# Mutations in an antibody Fv against RsfS

The binder covers a surface of ribosomal silencing factor RsfS, from Actinomycetota, where strands, helices and loops present aromatic and aliphatic side chains among charged ones.

Target: MKSQWIELALQAINDKLGEETSVVDVGDVIGITDHFVITCGRNTRQVRAIVEEIEDAIKKGTGPSPRRIEGLTDFKWVLMDYGDFVVHVFDLKEHEHYQLDKLWSDAPTEKIV

Starting design: VH: QVQLQESGPGLVKPSETLSLTCTVSGFSIGLLLWHWVRQAPGKGLEWLGVIQNNGLPVYNTPFTSRLTISVDTSKNQFSLKLSSVTAADTAVYYCAREDTSGLDHWGQGTLVTVSS VL: EIVLTQSPDFQSVTPKEKVTITCRASQSVDDYLHWYQQKPDQSPKLLIKHATTLQSGIPSRFSGSGSGTDFTLTINSLEAEDAATYYCQQSYNRQFTFGQGTKLEIK

The two are predicted to dock like this:
Amino acid sequence: MKSQWIELALQAINDKLGEETSVVDVGDVIGITDHFVITCGRNTRQVRAIVEEIEDAIKKGTGPSPRRIEGLTDFKWVLMDYGDFVVHVFDLKEHEHYQLDKLWSDAPTEKIV
Amino acid sequence: QVQLQESGPGLVKPSETLSLTCTVSGFSIGLLLWHWVRQAPGKGLEWLGVIQNNGLPVYNTPFTSRLTISVDTSKNQFSLKLSSVTAADTAVYYCAREDTSGLDHWGQGTLVTVSS
Amino acid sequence: EIVLTQSPDFQSVTPKEKVTITCRASQSVDDYLHWYQQKPDQSPKLLIKHATTLQSGIPSRFSGSGSGTDFTLTINSLEAEDAATYYCQQSYNRQFTFGQGTKLEIK
Repeated sequence: MKSQWIELALQAINDKLGEETSVVDVGDVIGITDHFVITCGRNTRQVRAIVEEIEDAIKKGTGPSPRRIEGLTDFKWVLMDYGDFVVHVFDLKEHEHYQLDKLWSDAPTEKIV
Repeated sequence: QVQLQESGPGLVKPSETLSLTCTVSGFSIGLLLWHWVRQAPGKGLEWLGVIQNNGLPVYNTPFTSRLTISVDTSKNQFSLKLSSVTAADTAVYYCAREDTSGLDHWGQGTLVTVSS
Repeated sequence: EIVLTQSPDFQSVTPKEKVTITCRASQSVDDYLHWYQQKPDQSPKLLIKHATTLQSGIPSRFSGSGSGTDFTLTINSLEAEDAATYYCQQSYNRQFTFGQGTKLEIK
């Protein structure tokens, strides 16, 4: 089942108008984490805003800090590793380039509007 | 501190299979993309392939028939096998991590010599 | 296959001078062009990704510019430790390619 912190992440994404949001069940394939949360900002400024809101929302909900965050140099693809789940925040161009959700098309996926 | 370390035999006979392992510490291998790159003595860098975060590889086209890249997440390792080697496969072999399009962490490299 | 052609192949340079290395792609790679430094007997080191983004820990004398097919790496005031071979690399598609390299030596 999803980590309780994913719901706070999804609310933060929604509050910052994240686009093309999905939750992918990757646990059967990766085995070290259970879910990817994938979302997009229209530009790198919005990606930063989404990332900051997710971290703040989970902290305010008394959740953990990320074990690691990657991609803070340019905010084109930010990876937030929470252990049981990993958040991927892309700008739209980088999302289309990597097509991460399409790589996992055979995994159980919940698309969020 | 992410570290990558190549390991495997430094000498391989012609027609046999070159086999290398990259051990990753400080980062979970299942979360990003992991590459093999080689460099023949005195030559430039040659990309061999990548293992994607879903465990599926992409190979440099000329190597498709000889190259296998695989991952073992339980050991935090990924591996290279290159079959039917010749002297032309003598090179320093590097593993590297792709983080947001760049290869931002590299192993120290290991020289593999193909010789009788 | 996307071919990256670097210029020059080799350059002998004086400390404190501005050095420019170019990379030309055989087709547009947008901004998916990255620069690496490799010193003798060392692994390559990422300097700049996405044409212009300087990586953490890389001195500010390094900069990158360009998009599409024509890209430039600039070292604004050369230091002795910058003697190395420099490579461009494209990630526009999953068939990554490197340029042939540009070797810089100190006069």

All structures and binding outcomes here are computed, not measured. Binder residues are marked VH or VL, and unmarked residues belong to the target. Numbering runs sequentially along each chain. Each design mutates the reference, the best design so far, and is compared with it.

## VH G55R

Q: VH G55, in CDR-H2, has no steady target contact. What does arginine do here?

A: It is predicted to be neutral, so glycine stays. Arginine forms a salt bridge with D106, lies against L103 and W104, and hydrogen-bonds to the L103 backbone. VH N54 loses its own contacts with L103 and W104, which may cancel the gain.

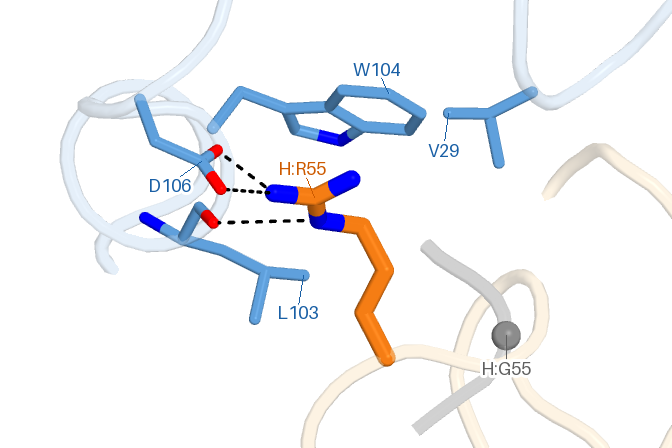
VH G55R near L103, W104 and D106, with the old residue gray, the new one orange and target residues blue. These views use one predicted model apiece and draw its polar contacts as dashes; the text follows the consensus of the predictions, so the two can differ.

## VL H50N

Q: VL H50, in CDR-L2, rests against K76 and hydrogen-bonds to E94. How does asparagine compare?

A: This design is a poorer predicted binder and is set aside. Asparagine only grazes D74 and K76, and is probably too short to reach E94.

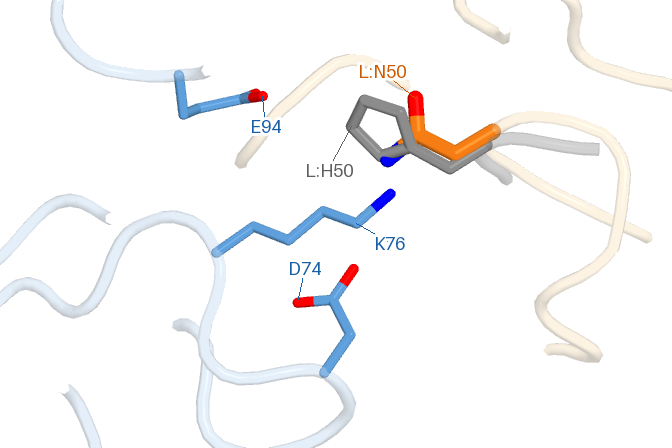
VL H50N with D74, K76 and E94.

## VH T100S

Q: VH T100, in CDR-H3, touches W77. What happens with serine, which has one methyl group fewer?

A: The mutation is predicted to improve binding and enters the reference. Serine still touches W77 and adds a hydrogen bond to E94, perhaps because its hydroxyl can turn more freely.

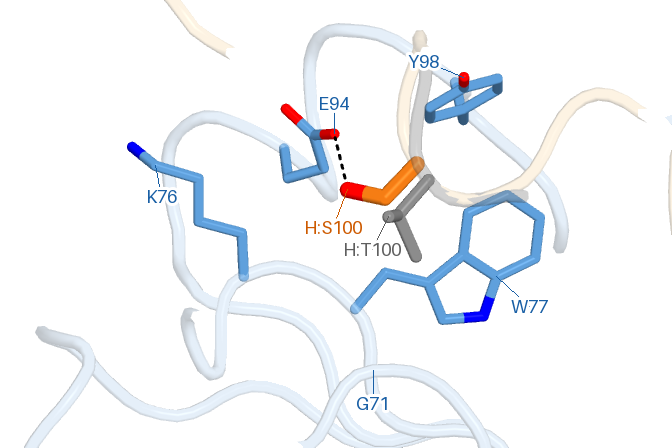
VH T100S with W77, E94 and Y98.

## VH S100F

Q: VH S100 contacts W77 and hydrogen-bonds to E94. How does phenylalanine fare?

A: The design is expected to be a weaker binder, so serine stays. The ring reaches W77, H88, F90, Y98 and L100, and the backbone bonds to Y98, but the E94 bond disappears. A small polar group seems to suit this spot better than broad hydrophobic contact.

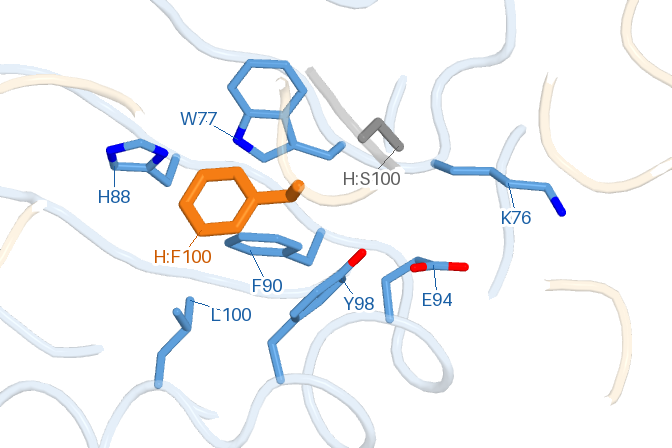
VH S100F among W77, H88, F90, E94, Y98 and L100.

## VL Y32L

Q: VL Y32, in CDR-L1, lies against K93 and H97 and hydrogen-bonds to E94. What follows from leucine?

A: The result is a far poorer predicted binder, and tyrosine is kept. Leucine retains only the H97 contact. VH S101 also loses its bond to E94, and VL D30 its salt bridge to K93, suggesting that tyrosine supports a wider polar network.

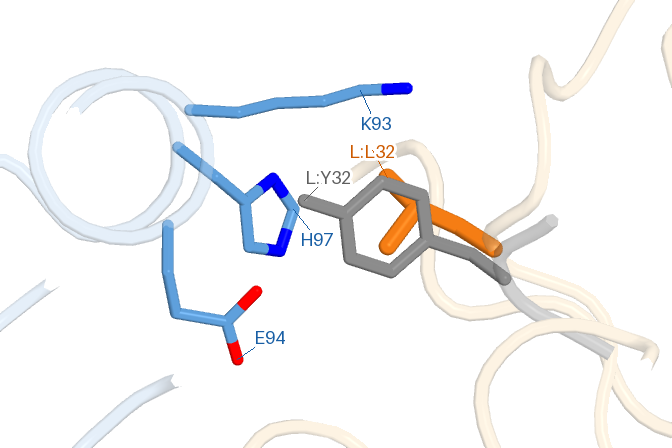
VL Y32L with K93, E94 and H97.

## VH D99F

Q: VH D99, in CDR-H3, sits close to E70, which is also negative. What is the effect of phenylalanine?

A: It is predicted to be beneficial and is carried forward. The ring settles against E70, G71, W77 and L79, though VH L33 loses its packing with W77. Relief of repulsion and new packing may both contribute, and this design cannot separate them.

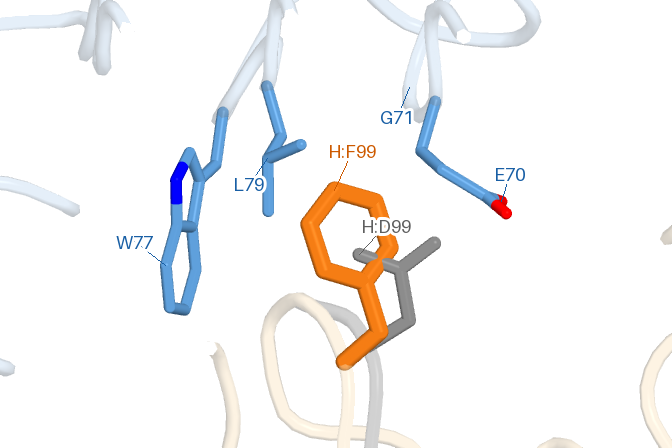
VH D99F with E70, G71, W77 and L79.

## VH S101E

Q: VH S101, in CDR-H3, hydrogen-bonds to E94 and, through its backbone, to Y98. What does glutamate change?

A: The mutation is predicted to be harmless, with no clear gain, so the reference stands. Glutamate keeps the backbone bond, touches E94 and Y98, and hydrogen-bonds to H97, as the VL Y92 backbone now does. These gains may offset trading the E94 bond for charge repulsion.

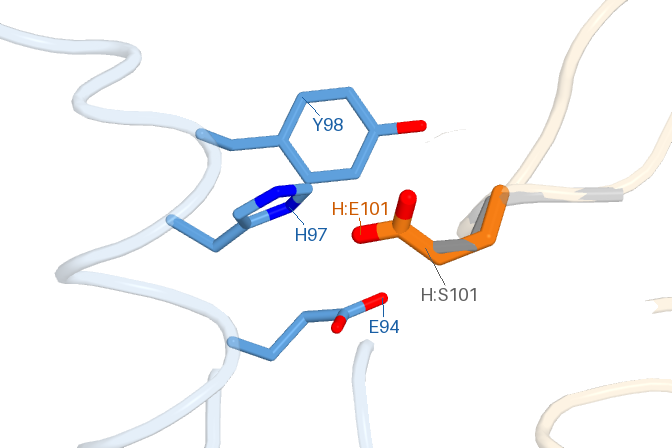
VH S101E with E94, H97 and Y98.

## VH E98M

Q: VH E98, in CDR-H3, leans against Y98 and hydrogen-bonds to it. How does methionine compare?

A: It is predicted to impair binding severely and is dropped. Methionine makes no steady target contact, and VH S101 loses its bond to E94. Similar length apparently cannot replace a carboxylate that accepts hydrogen bonds.

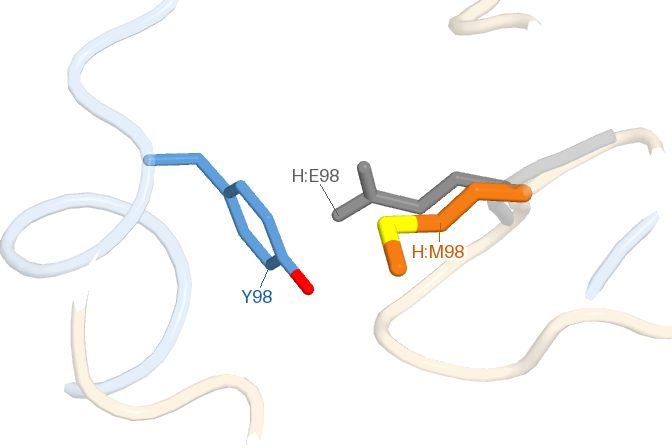
VH E98M with the target's Y98.

## VH Q52I

Q: VH Q52, in CDR-H2, only brushes L103. What happens with isoleucine?

A: Predicted binding is about the same, and glutamine stays. Isoleucine nestles against L103 and W104, while VH N53 gains a hydrogen bond to the V29 backbone. The contacts do not explain why no benefit follows.

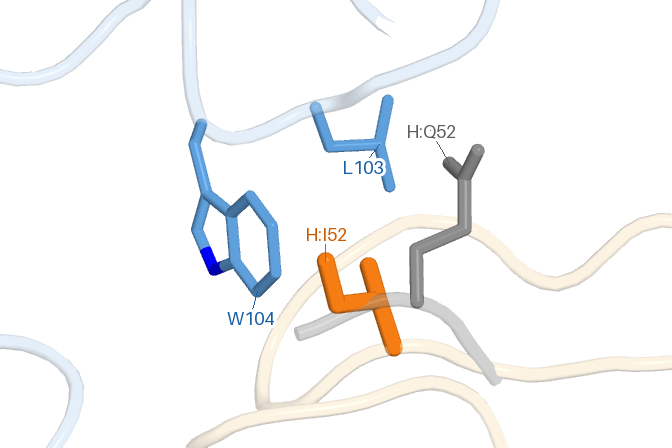
VH Q52I with L103 and W104.

## VH S101Y

Q: VH S101 has hydrogen bonds to E94 and Y98. What if tyrosine takes its place?

A: This is predicted to be deleterious, so serine remains. Tyrosine lies along E94, H97 and Y98 and hydrogen-bonds with Y98, but not with E94. Unlike glutamate, it makes no bond to H97, which may leave the loss uncompensated.

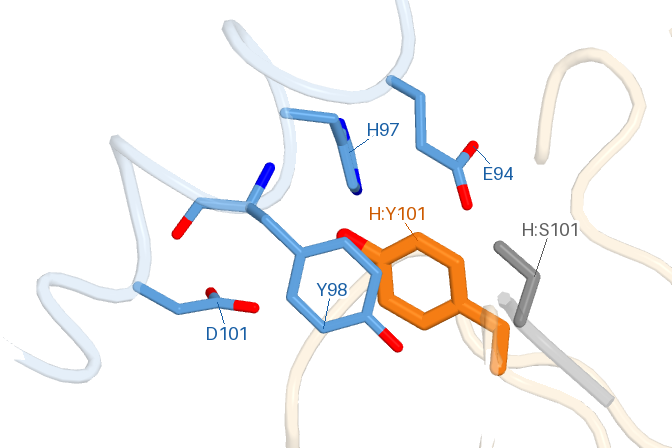
VH S101Y with E94, H97, Y98 and D101.

## VH S101P

Q: VH S101 engages E94 with its side chain and Y98 with its backbone. How does proline fare?

A: A weaker binder is expected, and the reference is unchanged. Proline, lacking both a hydroxyl and a backbone NH, merely skims E94 and Y98. VH S100 also loses its E94 bond, possibly because the loop shifts.

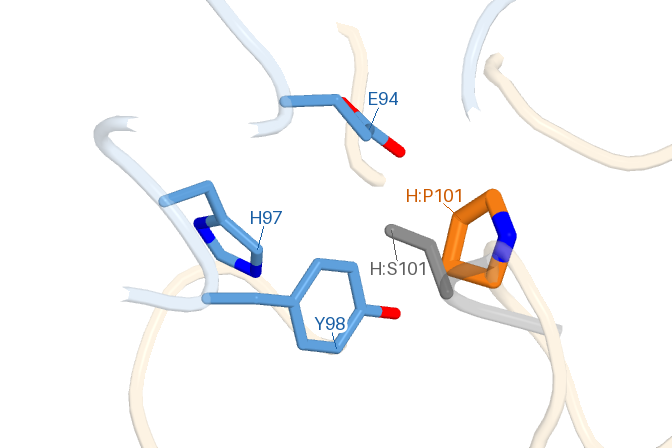
VH S101P with E94, H97 and Y98.

## VL D31Y

Q: VL D31, in CDR-L1, forms a salt bridge with K93. What does tyrosine do here?

A: The mutation is predicted to be neutral and is not adopted. Tyrosine rests against K93, so packing seems to make up for the lost charge pairing.

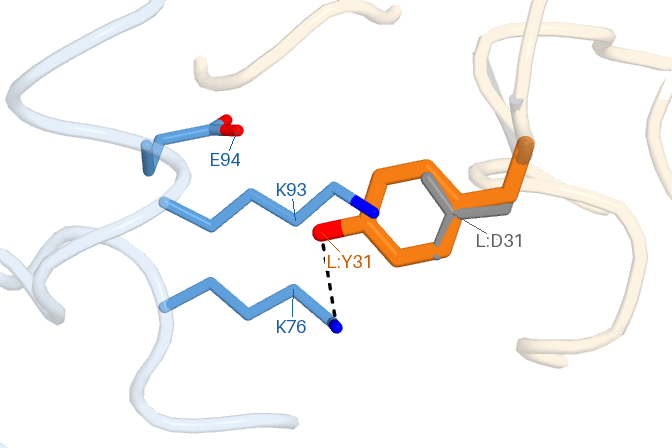
VL D31Y with K76, K93 and E94.

## VH L33F

Q: VH L33, in CDR-H1, has only glancing contact with W77 and Y98 in the reference. What follows from phenylalanine?

A: This design is a better predicted binder and becomes the reference. The ring fits against Y98 and L103. VH Q52 and VH N54 also close onto L103, and VH L31 onto T33. The larger side chain probably fills space that leucine leaves open.

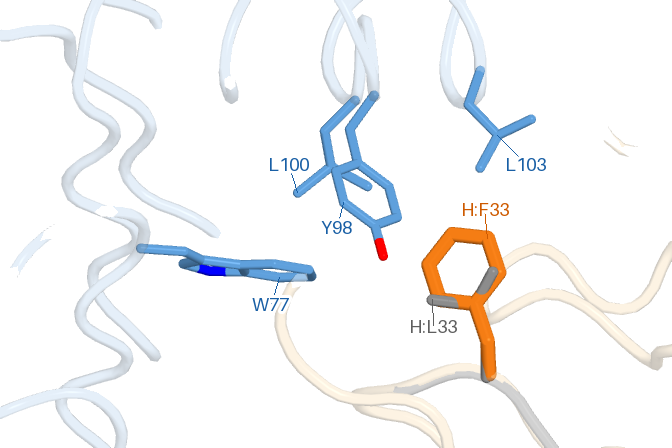
VH L33F with W77, Y98, L100 and L103.

## VH N53A

Q: VH N53, in CDR-H2, now touches W104 and hydrogen-bonds to it. What is the effect of alanine?

A: It is predicted to be harmless but no better, so asparagine stays. Alanine gives up W104 and just grazes V29 and I30. Other contacts may compensate, as VH F33 reaches W77 and framework residue VH T73 bonds to the V29 backbone.

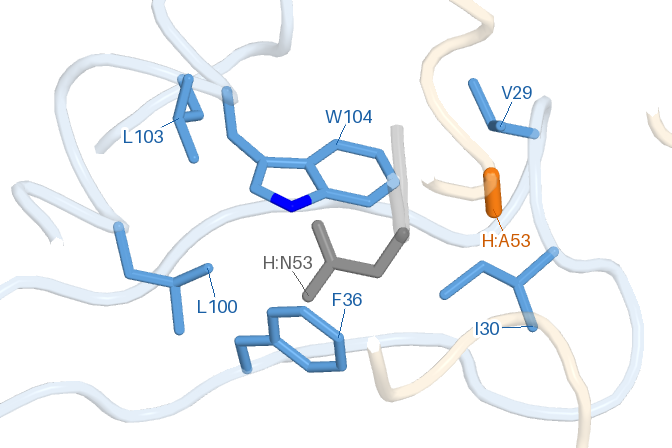
VH N53A with V29, I30 and W104.

## VH E98V

Q: VH E98 still touches and hydrogen-bonds to Y98. How does valine compare?

A: Valine is predicted to be very harmful, and glutamate is kept. The short, nonpolar side chain hardly reaches Y98, and VH S101 loses its E94 bond, as with methionine. New bonds to Y98 from VH S101 and VL R94 do not make up for this. Glutamate likely helps position the loop.

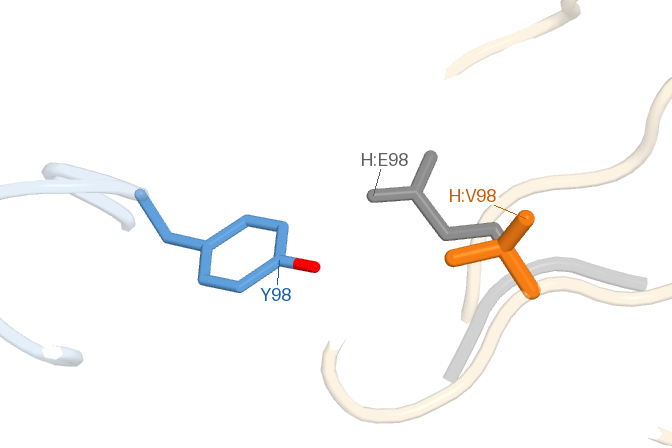
VH E98V with the target's Y98.

## VH L33F, D99F and T100S together

The best design carries these three mutations and is a far better predicted binder than the start.

Final design: VH: QVQLQESGPGLVKPSETLSLTCTVSGFSIGLLFWHWVRQAPGKGLEWLGVIQNNGLPVYNTPFTSRLTISVDTSKNQFSLKLSSVTAADTAVYYCAREFSSGLDHWGQGTLVTVSS VL: EIVLTQSPDFQSVTPKEKVTITCRASQSVDDYLHWYQQKPDQSPKLLIKHATTLQSGIPSRFSGSGSGTDFTLTINSLEAEDAATYYCQQSYNRQFTFGQGTKLEIK

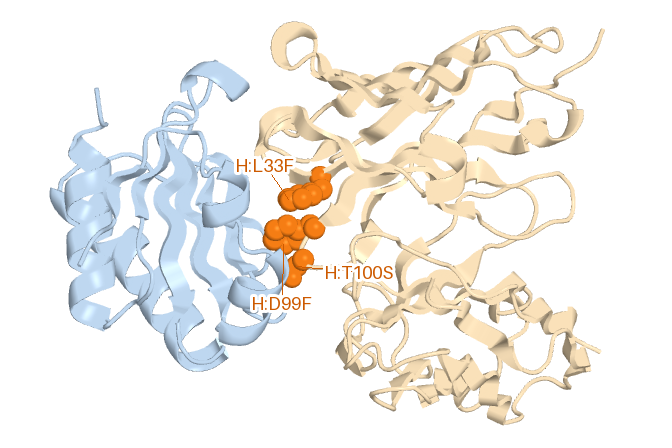
The final complex, with the target pale blue, the binder pale orange and the mutated side chains as orange spheres.

## What RsfS wants from a binder

The predictions favor phenylalanine at VH 99, against W77 and L79, and at VH 33, against Y98 and L103. Beside this packing, they favor a polar network around E94 and Y98: glutamate at VH 98, serine at VH 100 and VH 101, tyrosine at VL 32 and histidine at VL 50. Glutamate is tolerated at VH 101, as are the substitutions tried at VH 52, VH 53, VH 55 and VL 31.

The largest predicted losses come from replacing VH E98 or VL Y32 with nonpolar side chains. The predictions also disfavor aspartate at VH 99 near E70, asparagine at VL 50, bulky rings at VH 100 or VH 101, and proline at VH 101. Aromatic rings appear to help where they fill hydrophobic space while leaving the hydrogen bonds to E94 intact.